The target is an ArnR1-like winged helix-turn-helix domain-containing protein from Desulfobacterales. The site spans helical surfaces and a pair of strands joined by a loop.

Target sequence: MSRDIKDIKKDILDQFRAIEGEENDVIPENWLIEEYLPFLNSFEKRDFEKAIKQLAAKGFLKYEMKGSVPKLKLTEKGANLIH

The binder is an antibody Fv with this starting sequence: VH: EVQLVESGGGLVQPGGSLRLSCAASGFNLEYFAMNWVRQAPGKGLEWVGEIYVKLFDYTTHYAESVKGRFTISRDDSKNSLYLQMNSLKTEDTAVYYCARLSTHKSDTPNSHLHKHPWGQGTTVTVSS VL: DIVMTQTPLSLSVTPGQPASISCKSSQSLLDSDGTNLLNWVLQKPGQSPQRLIYEASNRSSGVPDRFSGSGSGTDFTLKISRVEAEDVGVYYCMQEYYGYTFGQGTKLEIK

All structures and outcomes here are computed, and none is measured. Numbering runs sequentially along each chain and follows no antibody scheme. Binder residues are labelled VH or VL, and unlabelled residues belong to the target. Each step modifies the reference, the best design so far.

The first step is VH Ser102Gly in CDR-H3, where the serine only grazes Gly67 and Ser68. The result is predicted to bind far more tightly and becomes the reference. Glycine makes equally little contact, but the surroundings adjust: VH Leu55 reaches Tyr63 and VH Leu113 reaches Glu29, while some contacts elsewhere lapse. Removing the side chain may let the binder settle better around the target loop.

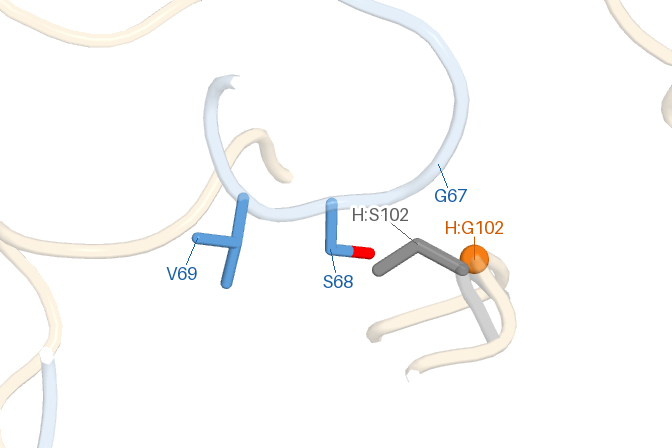
VH Ser102Gly beside Gly67, Ser68 and Val69, with the old residue gray, the new one orange and the target blue. These views use one predicted model apiece and draw its polar contacts as dashes; a bond that most other predictions lack is treated as absent in the text.

Next comes VH Leu55Tyr/VL Leu37Glu. The VH leucine rests against Glu49, Ile52, Tyr63 and Pro70, while the VL leucine brushes Lys66. The predicted effect on binding is a large reduction, so the reference stands. The variant cannot be placed reliably. Tyrosine may be too bulky for the leucine's niche, although the two substitutions are not separated.

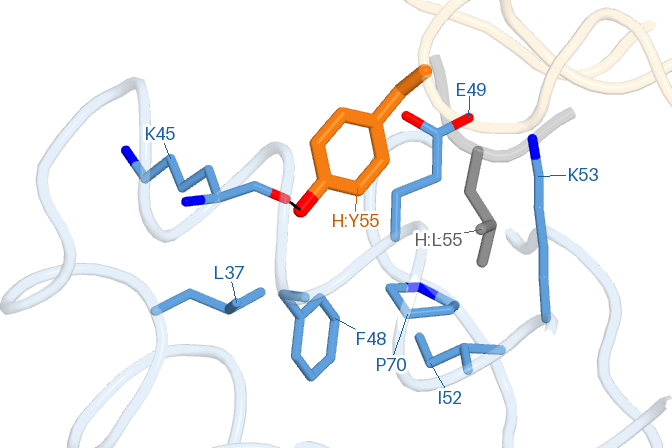
VH Leu55Tyr among Phe48, Glu49, Ile52, Lys53 and Pro70.

VH Tyr52Phe/Val53Asn/Phe56Ile alters CDR-H2 residues that all touch Met65. The valine also meets Pro70, and the original phenylalanine meets Tyr63, Glu64 and Pro70. In this variant, the modelled hold on the target is far weaker. VH Phe52 keeps Met65, but VH Asn53 has no stable partner and VH Ile56 retains only Tyr63 and Pro70. Thinner hydrophobic cover over Met65 is a plausible cause.

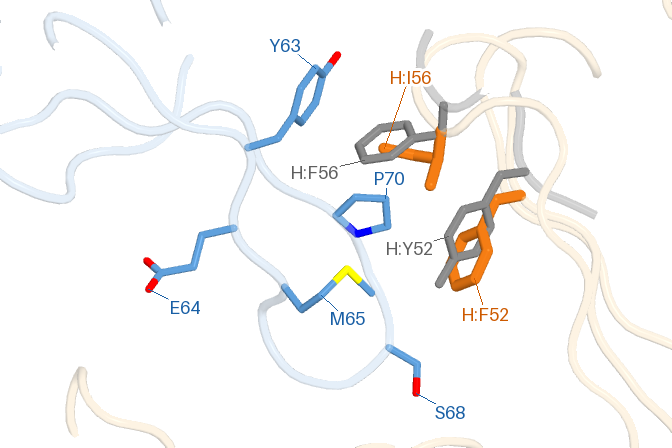
VH Tyr52Phe/Phe56Ile with Tyr63, Glu64, Met65 and Pro70.

VH Tyr31Lys/Tyr52Asn replaces a CDR-H1 ring that lies on Ile33 and Leu37 and hydrogen-bonds to Lys45, along with a CDR-H2 ring on Met65. The pair is predicted to be highly detrimental to binding. No dependable pose emerges. Both positions probably lose nonpolar packing, and the new lysine may also repel Lys45.

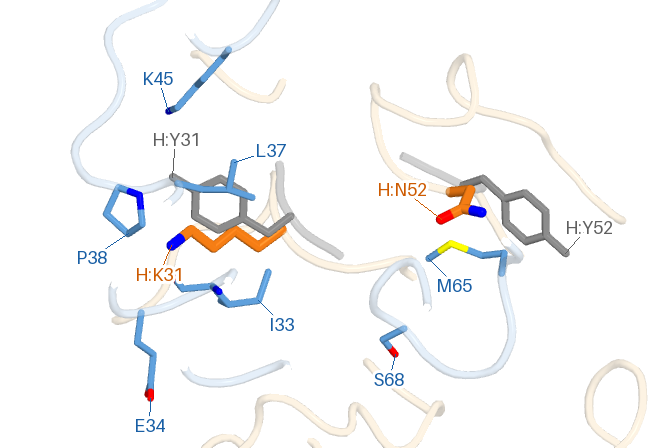
VH Tyr31Lys/Tyr52Asn overlaid on the reference pose, near Ile33, Leu37, Lys45 and Met65.

In VH Ala33Ile/His112Val, the outgoing alanine sits against Ser68, their backbones hydrogen-bonded, and the histidine leans on Glu34. With these substitutions, the computed verdict for binding is impairment. VH Ile33 touches Pro70 instead of Ser68, while VH Val112 keeps Glu34 and adds a backbone hydrogen bond to it. The lost pairing with Ser68 seems the likelier cost.

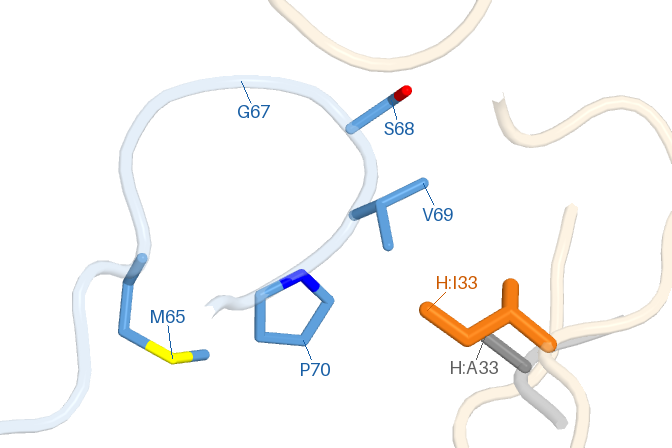
VH Ala33Ile beside Ser68, Val69 and Pro70.

VH Tyr31Phe/Phe56Ile/Thr108Asp removes the hydroxyl that bonds to Lys45, the ring over Tyr63, Glu64, Met65 and Pro70, and a threonine that bonds to Asn30. The resulting binder is predicted to be about as tight as the reference, which is retained. VH Phe31 keeps Ile33 and Leu37, VH Ile56 keeps Tyr63 and Pro70, and VH Asp108 makes no lasting contact. The pose shifts, and new salt bridges from VH Lys54 to Glu49 and VL Asp33 to Lys66 may offset the losses.

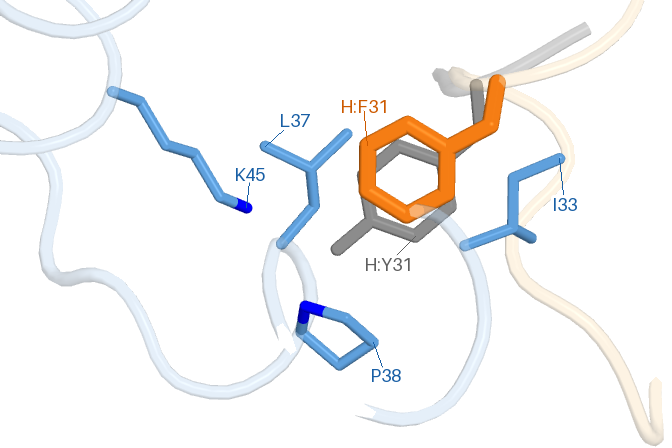
VH Tyr31Phe with Ile33, Leu37, Pro38 and Lys45.

VH Tyr31Gln/Gly102Leu exchanges the tyrosine on Ile33, Leu37 and Lys45 and the glycine that skims Gly67 and Ser68. Judged against the reference, the effect is a large drop in predicted binding. The modelled complex is too uncertain to read contacts from. Losing the ring, crowding the target loop, or both could be responsible.

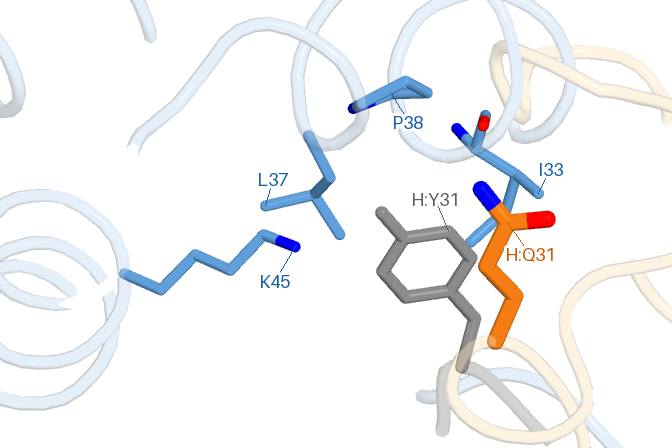
VH Tyr31Gln overlaid on the reference pose, near Ile33, Leu37, Pro38 and Lys45.

VH Gly102Asn changes only that glycine next to Gly67 and Ser68. Here the binder's hold is predicted to be weaker. Asparagine gains contact with Val69, but VH Leu55 loses Tyr63 and VH Phe56 loses Met65. As with serine, a side chain here appears to disturb packing in CDR-H2, so an added local contact need not be a net gain.

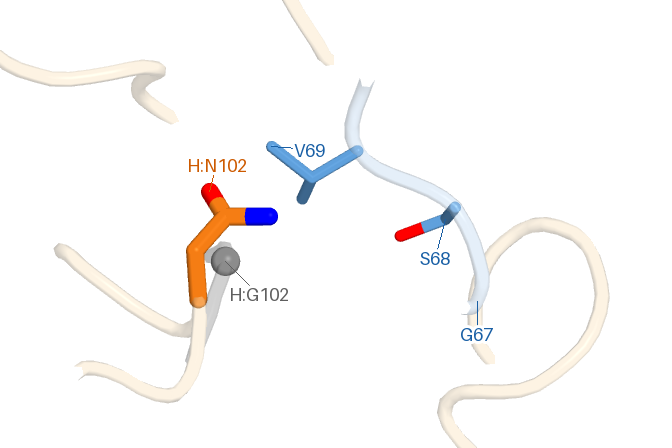
VH Gly102Asn beside Gly67, Ser68 and Val69.

VH Thr108Asn/His112Val replaces the threonine bonded to Asn30 and the histidine against Glu34. The pair is expected to benefit binding and is carried forward. Both new residues touch the target only lightly, but VH His104 now meets Gly67 and hydrogen-bonds to the backbone of Ser68 and Val69. The gain may therefore be indirect, through a better seating of CDR-H3.

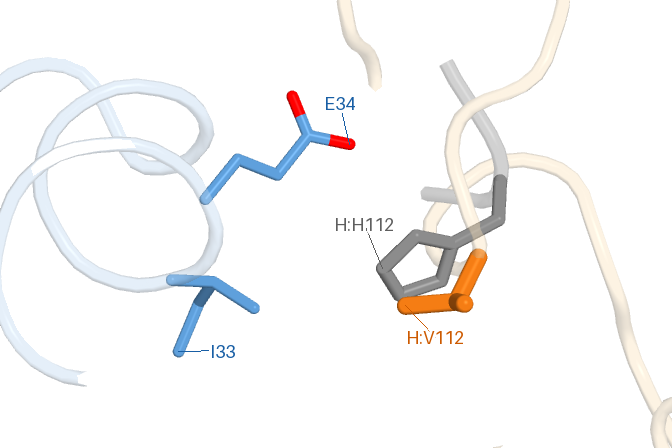
VH His112Val next to Ile33 and Glu34.

VH Tyr31Phe, now alone, removes the hydroxyl bonded to Lys45 from the ring on Ile33 and Leu37. The predicted verdict for binding is essentially no change, and the reference keeps its tyrosine. Phenylalanine lies against Ile33, Leu37, Pro38 and Lys45, which suggests that the ring matters more than the hydrogen bond.

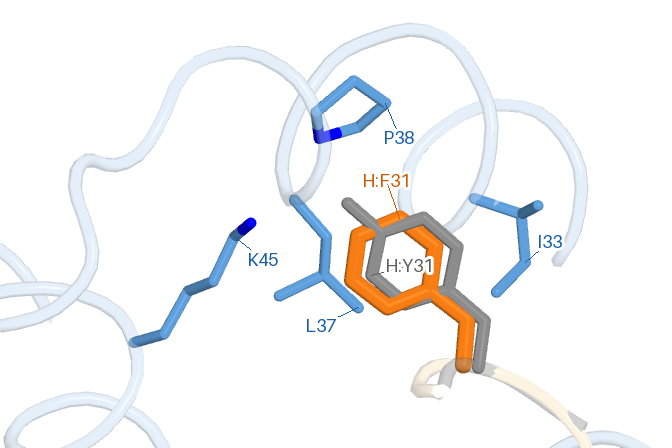
VH Tyr31Phe against Ile33, Leu37, Pro38 and Lys45.

The next step is VH Lys54Ser/VH His104Asn/VL Asp31Trp. In the reference, the lysine forms a salt bridge with Glu49 and the aspartate forms one with Lys66, while the histidine engages Glu29 and Gly67 through Val69. The resulting design is modelled as a tighter binder and becomes the reference. VH Ser54 hydrogen-bonds to Glu49, and VL Trp31 lies against Lys66. VH Asn104 keeps the bonds to the backbone of Ser68 and Val69 and adds others to the Ser68 and Lys71 side chains. This richer network may explain the gain, though no substitution can be credited alone.

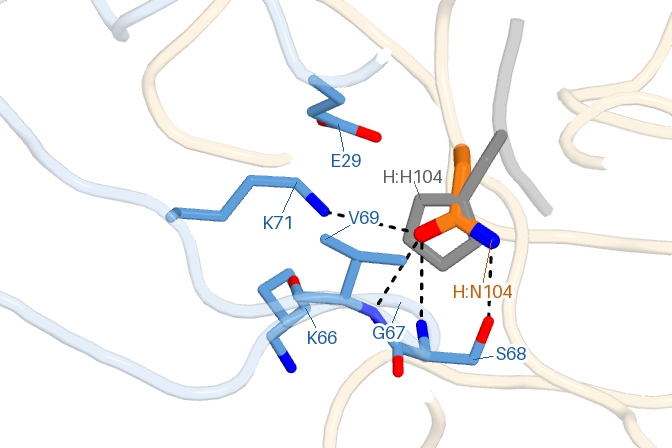
VH His104Asn with Glu29, Ser68, Val69 and Lys71.

VH Phe32Tyr/Gly102Leu/Asn104Lys changes a ring on Ile33, Ser68 and Val69, the glycine by the target loop, and the asparagine bonded to Ser68, Val69 and Lys71. The computed effect on binding is a large reduction. VH Tyr32 preserves the ring's contacts and VH Leu102 gains some with Gly67 and Ser68. VH Lys104, however, rests on Glu29 and brings its positive charge close to Lys71. Repulsion and the loss of the asparagine's bonds probably contribute, as may the leucine's bulk.

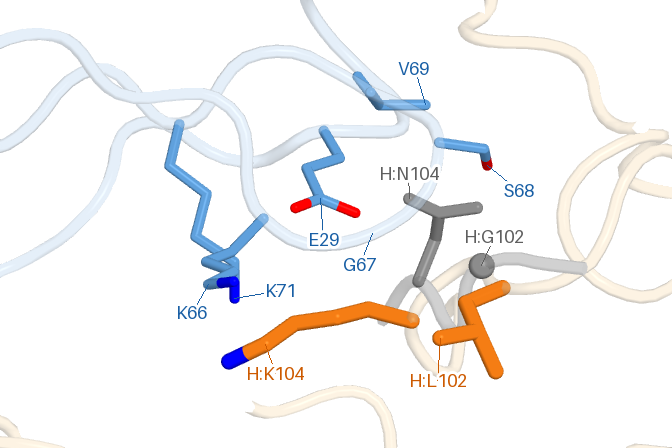
VH Gly102Leu/Asn104Lys with Glu29, Gly67, Ser68 and Lys71.

VH Tyr52Arg/Phe56Ile replaces both rings on Met65, the second of which also covers Tyr63, Glu64 and Pro70. This variant's predicted hold on the target is weaker. Arginine still reaches Met65, while isoleucine touches only Tyr63 and Met65. Reduced aromatic packing may be the cause, but since VH Phe56Ile also appears in a neutral combination, the arginine may bear part of the cost.

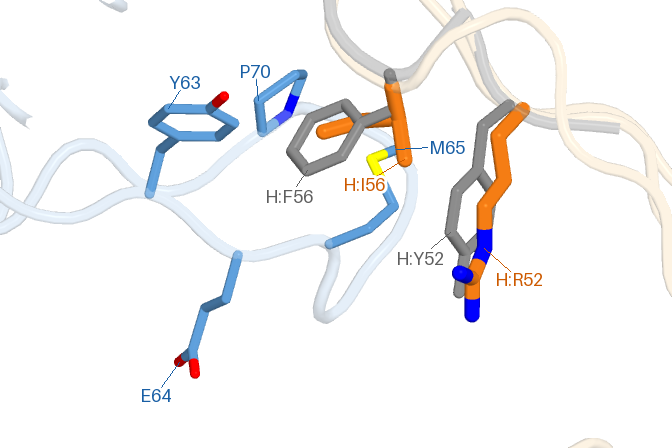
VH Tyr52Arg/Phe56Ile beside Tyr63, Glu64, Met65 and Pro70.

VH Leu55Lys/Phe56His alters neighbours that together cover Glu49, Ile52, Tyr63, Glu64, Met65 and Pro70. Relative to the reference, the pair is expected to be strongly detrimental to binding. No trustworthy placement is obtained. Charged or polar side chains probably suit this largely nonpolar patch poorly.

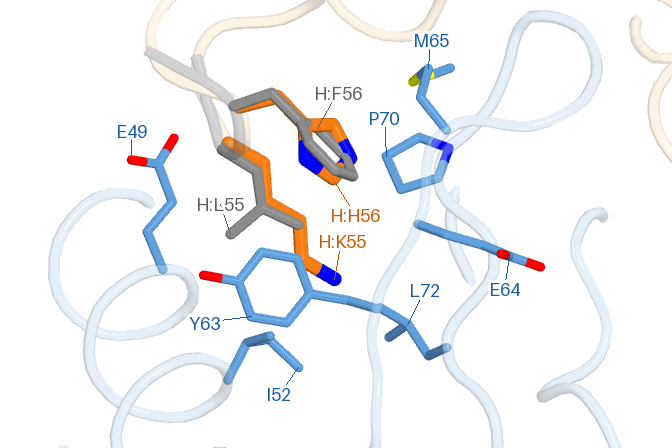
VH Leu55Lys/Phe56His overlaid on the reference pose, near Ile52, Tyr63, Met65 and Pro70.

VH Leu55Arg changes just the leucine against Glu49, Ile52, Tyr63 and Pro70. With arginine introduced, the predicted verdict for binding is severe impairment. Its contacts cannot be assigned because the pose is uncertain. Even with Glu49 nearby, burying a long, charged side chain here is probably too costly.

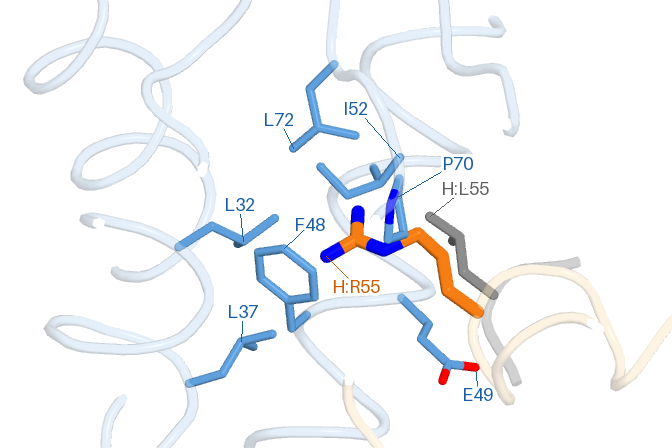
VH Leu55Arg overlaid on the reference pose, near Phe48, Glu49, Ile52, Pro70 and Leu72.

The best design overall carries VH Lys54Ser/Ser102Gly/His104Asn/Thr108Asn/His112Val and VL Asp31Trp. It is predicted to bind far better than the start, and its interface is modelled with confidence.

Final sequence: VH: EVQLVESGGGLVQPGGSLRLSCAASGFNLEYFAMNWVRQAPGKGLEWVGEIYVSLFDYTTHYAESVKGRFTISRDDSKNSLYLQMNSLKTEDTAVYYCARLGTNKSDNPNSVLHKHPWGQGTTVTVSS VL: DIVMTQTPLSLSVTPGQPASISCKSSQSLLWSDGTNLLNWVLQKPGQSPQRLIYEASNRSSGVPDRFSGSGSGTDFTLKISRVEAEDVGVYYCMQEYYGYTFGQGTKLEIK

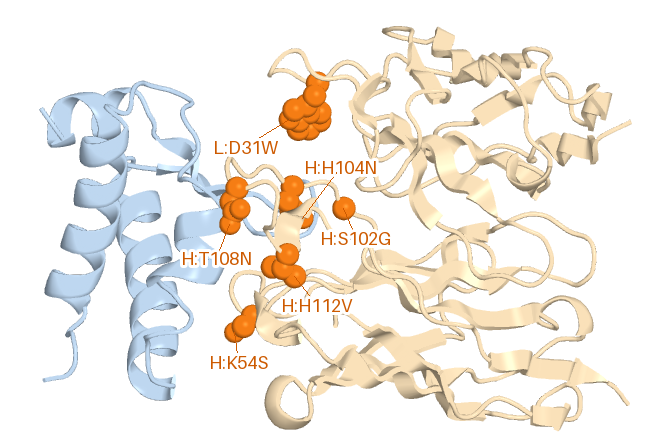
The final complex, with the target pale blue, the binder pale orange and side chains that differ from the start as orange spheres.

For this target, the predictions favor hydrophobic packing on either side of a closely fitted target loop. On one side, they favor leucine at VH 55 against Ile52, Tyr63 and Pro70, with aromatic rings at VH 52 and VH 56 around Met65, although isoleucine at VH 56 is tolerated in one combination. On the other, either tyrosine or phenylalanine at VH 31 serves against Ile33 and Leu37. At the loop itself, glycine is preferred at VH 102. Combined substitutions also point to alanine at VH 33, a neutral hydrogen-bonding residue such as asparagine at VH 104, and tryptophan at VL 31 against Lys66.

The predictions argue most directly against positive charge at VH 55 and added bulk at VH 102. With less certainty, they also discourage lysine at VH 104 near Lys71 and polar, nonaromatic replacements for the rings at VH 31 and VH 52.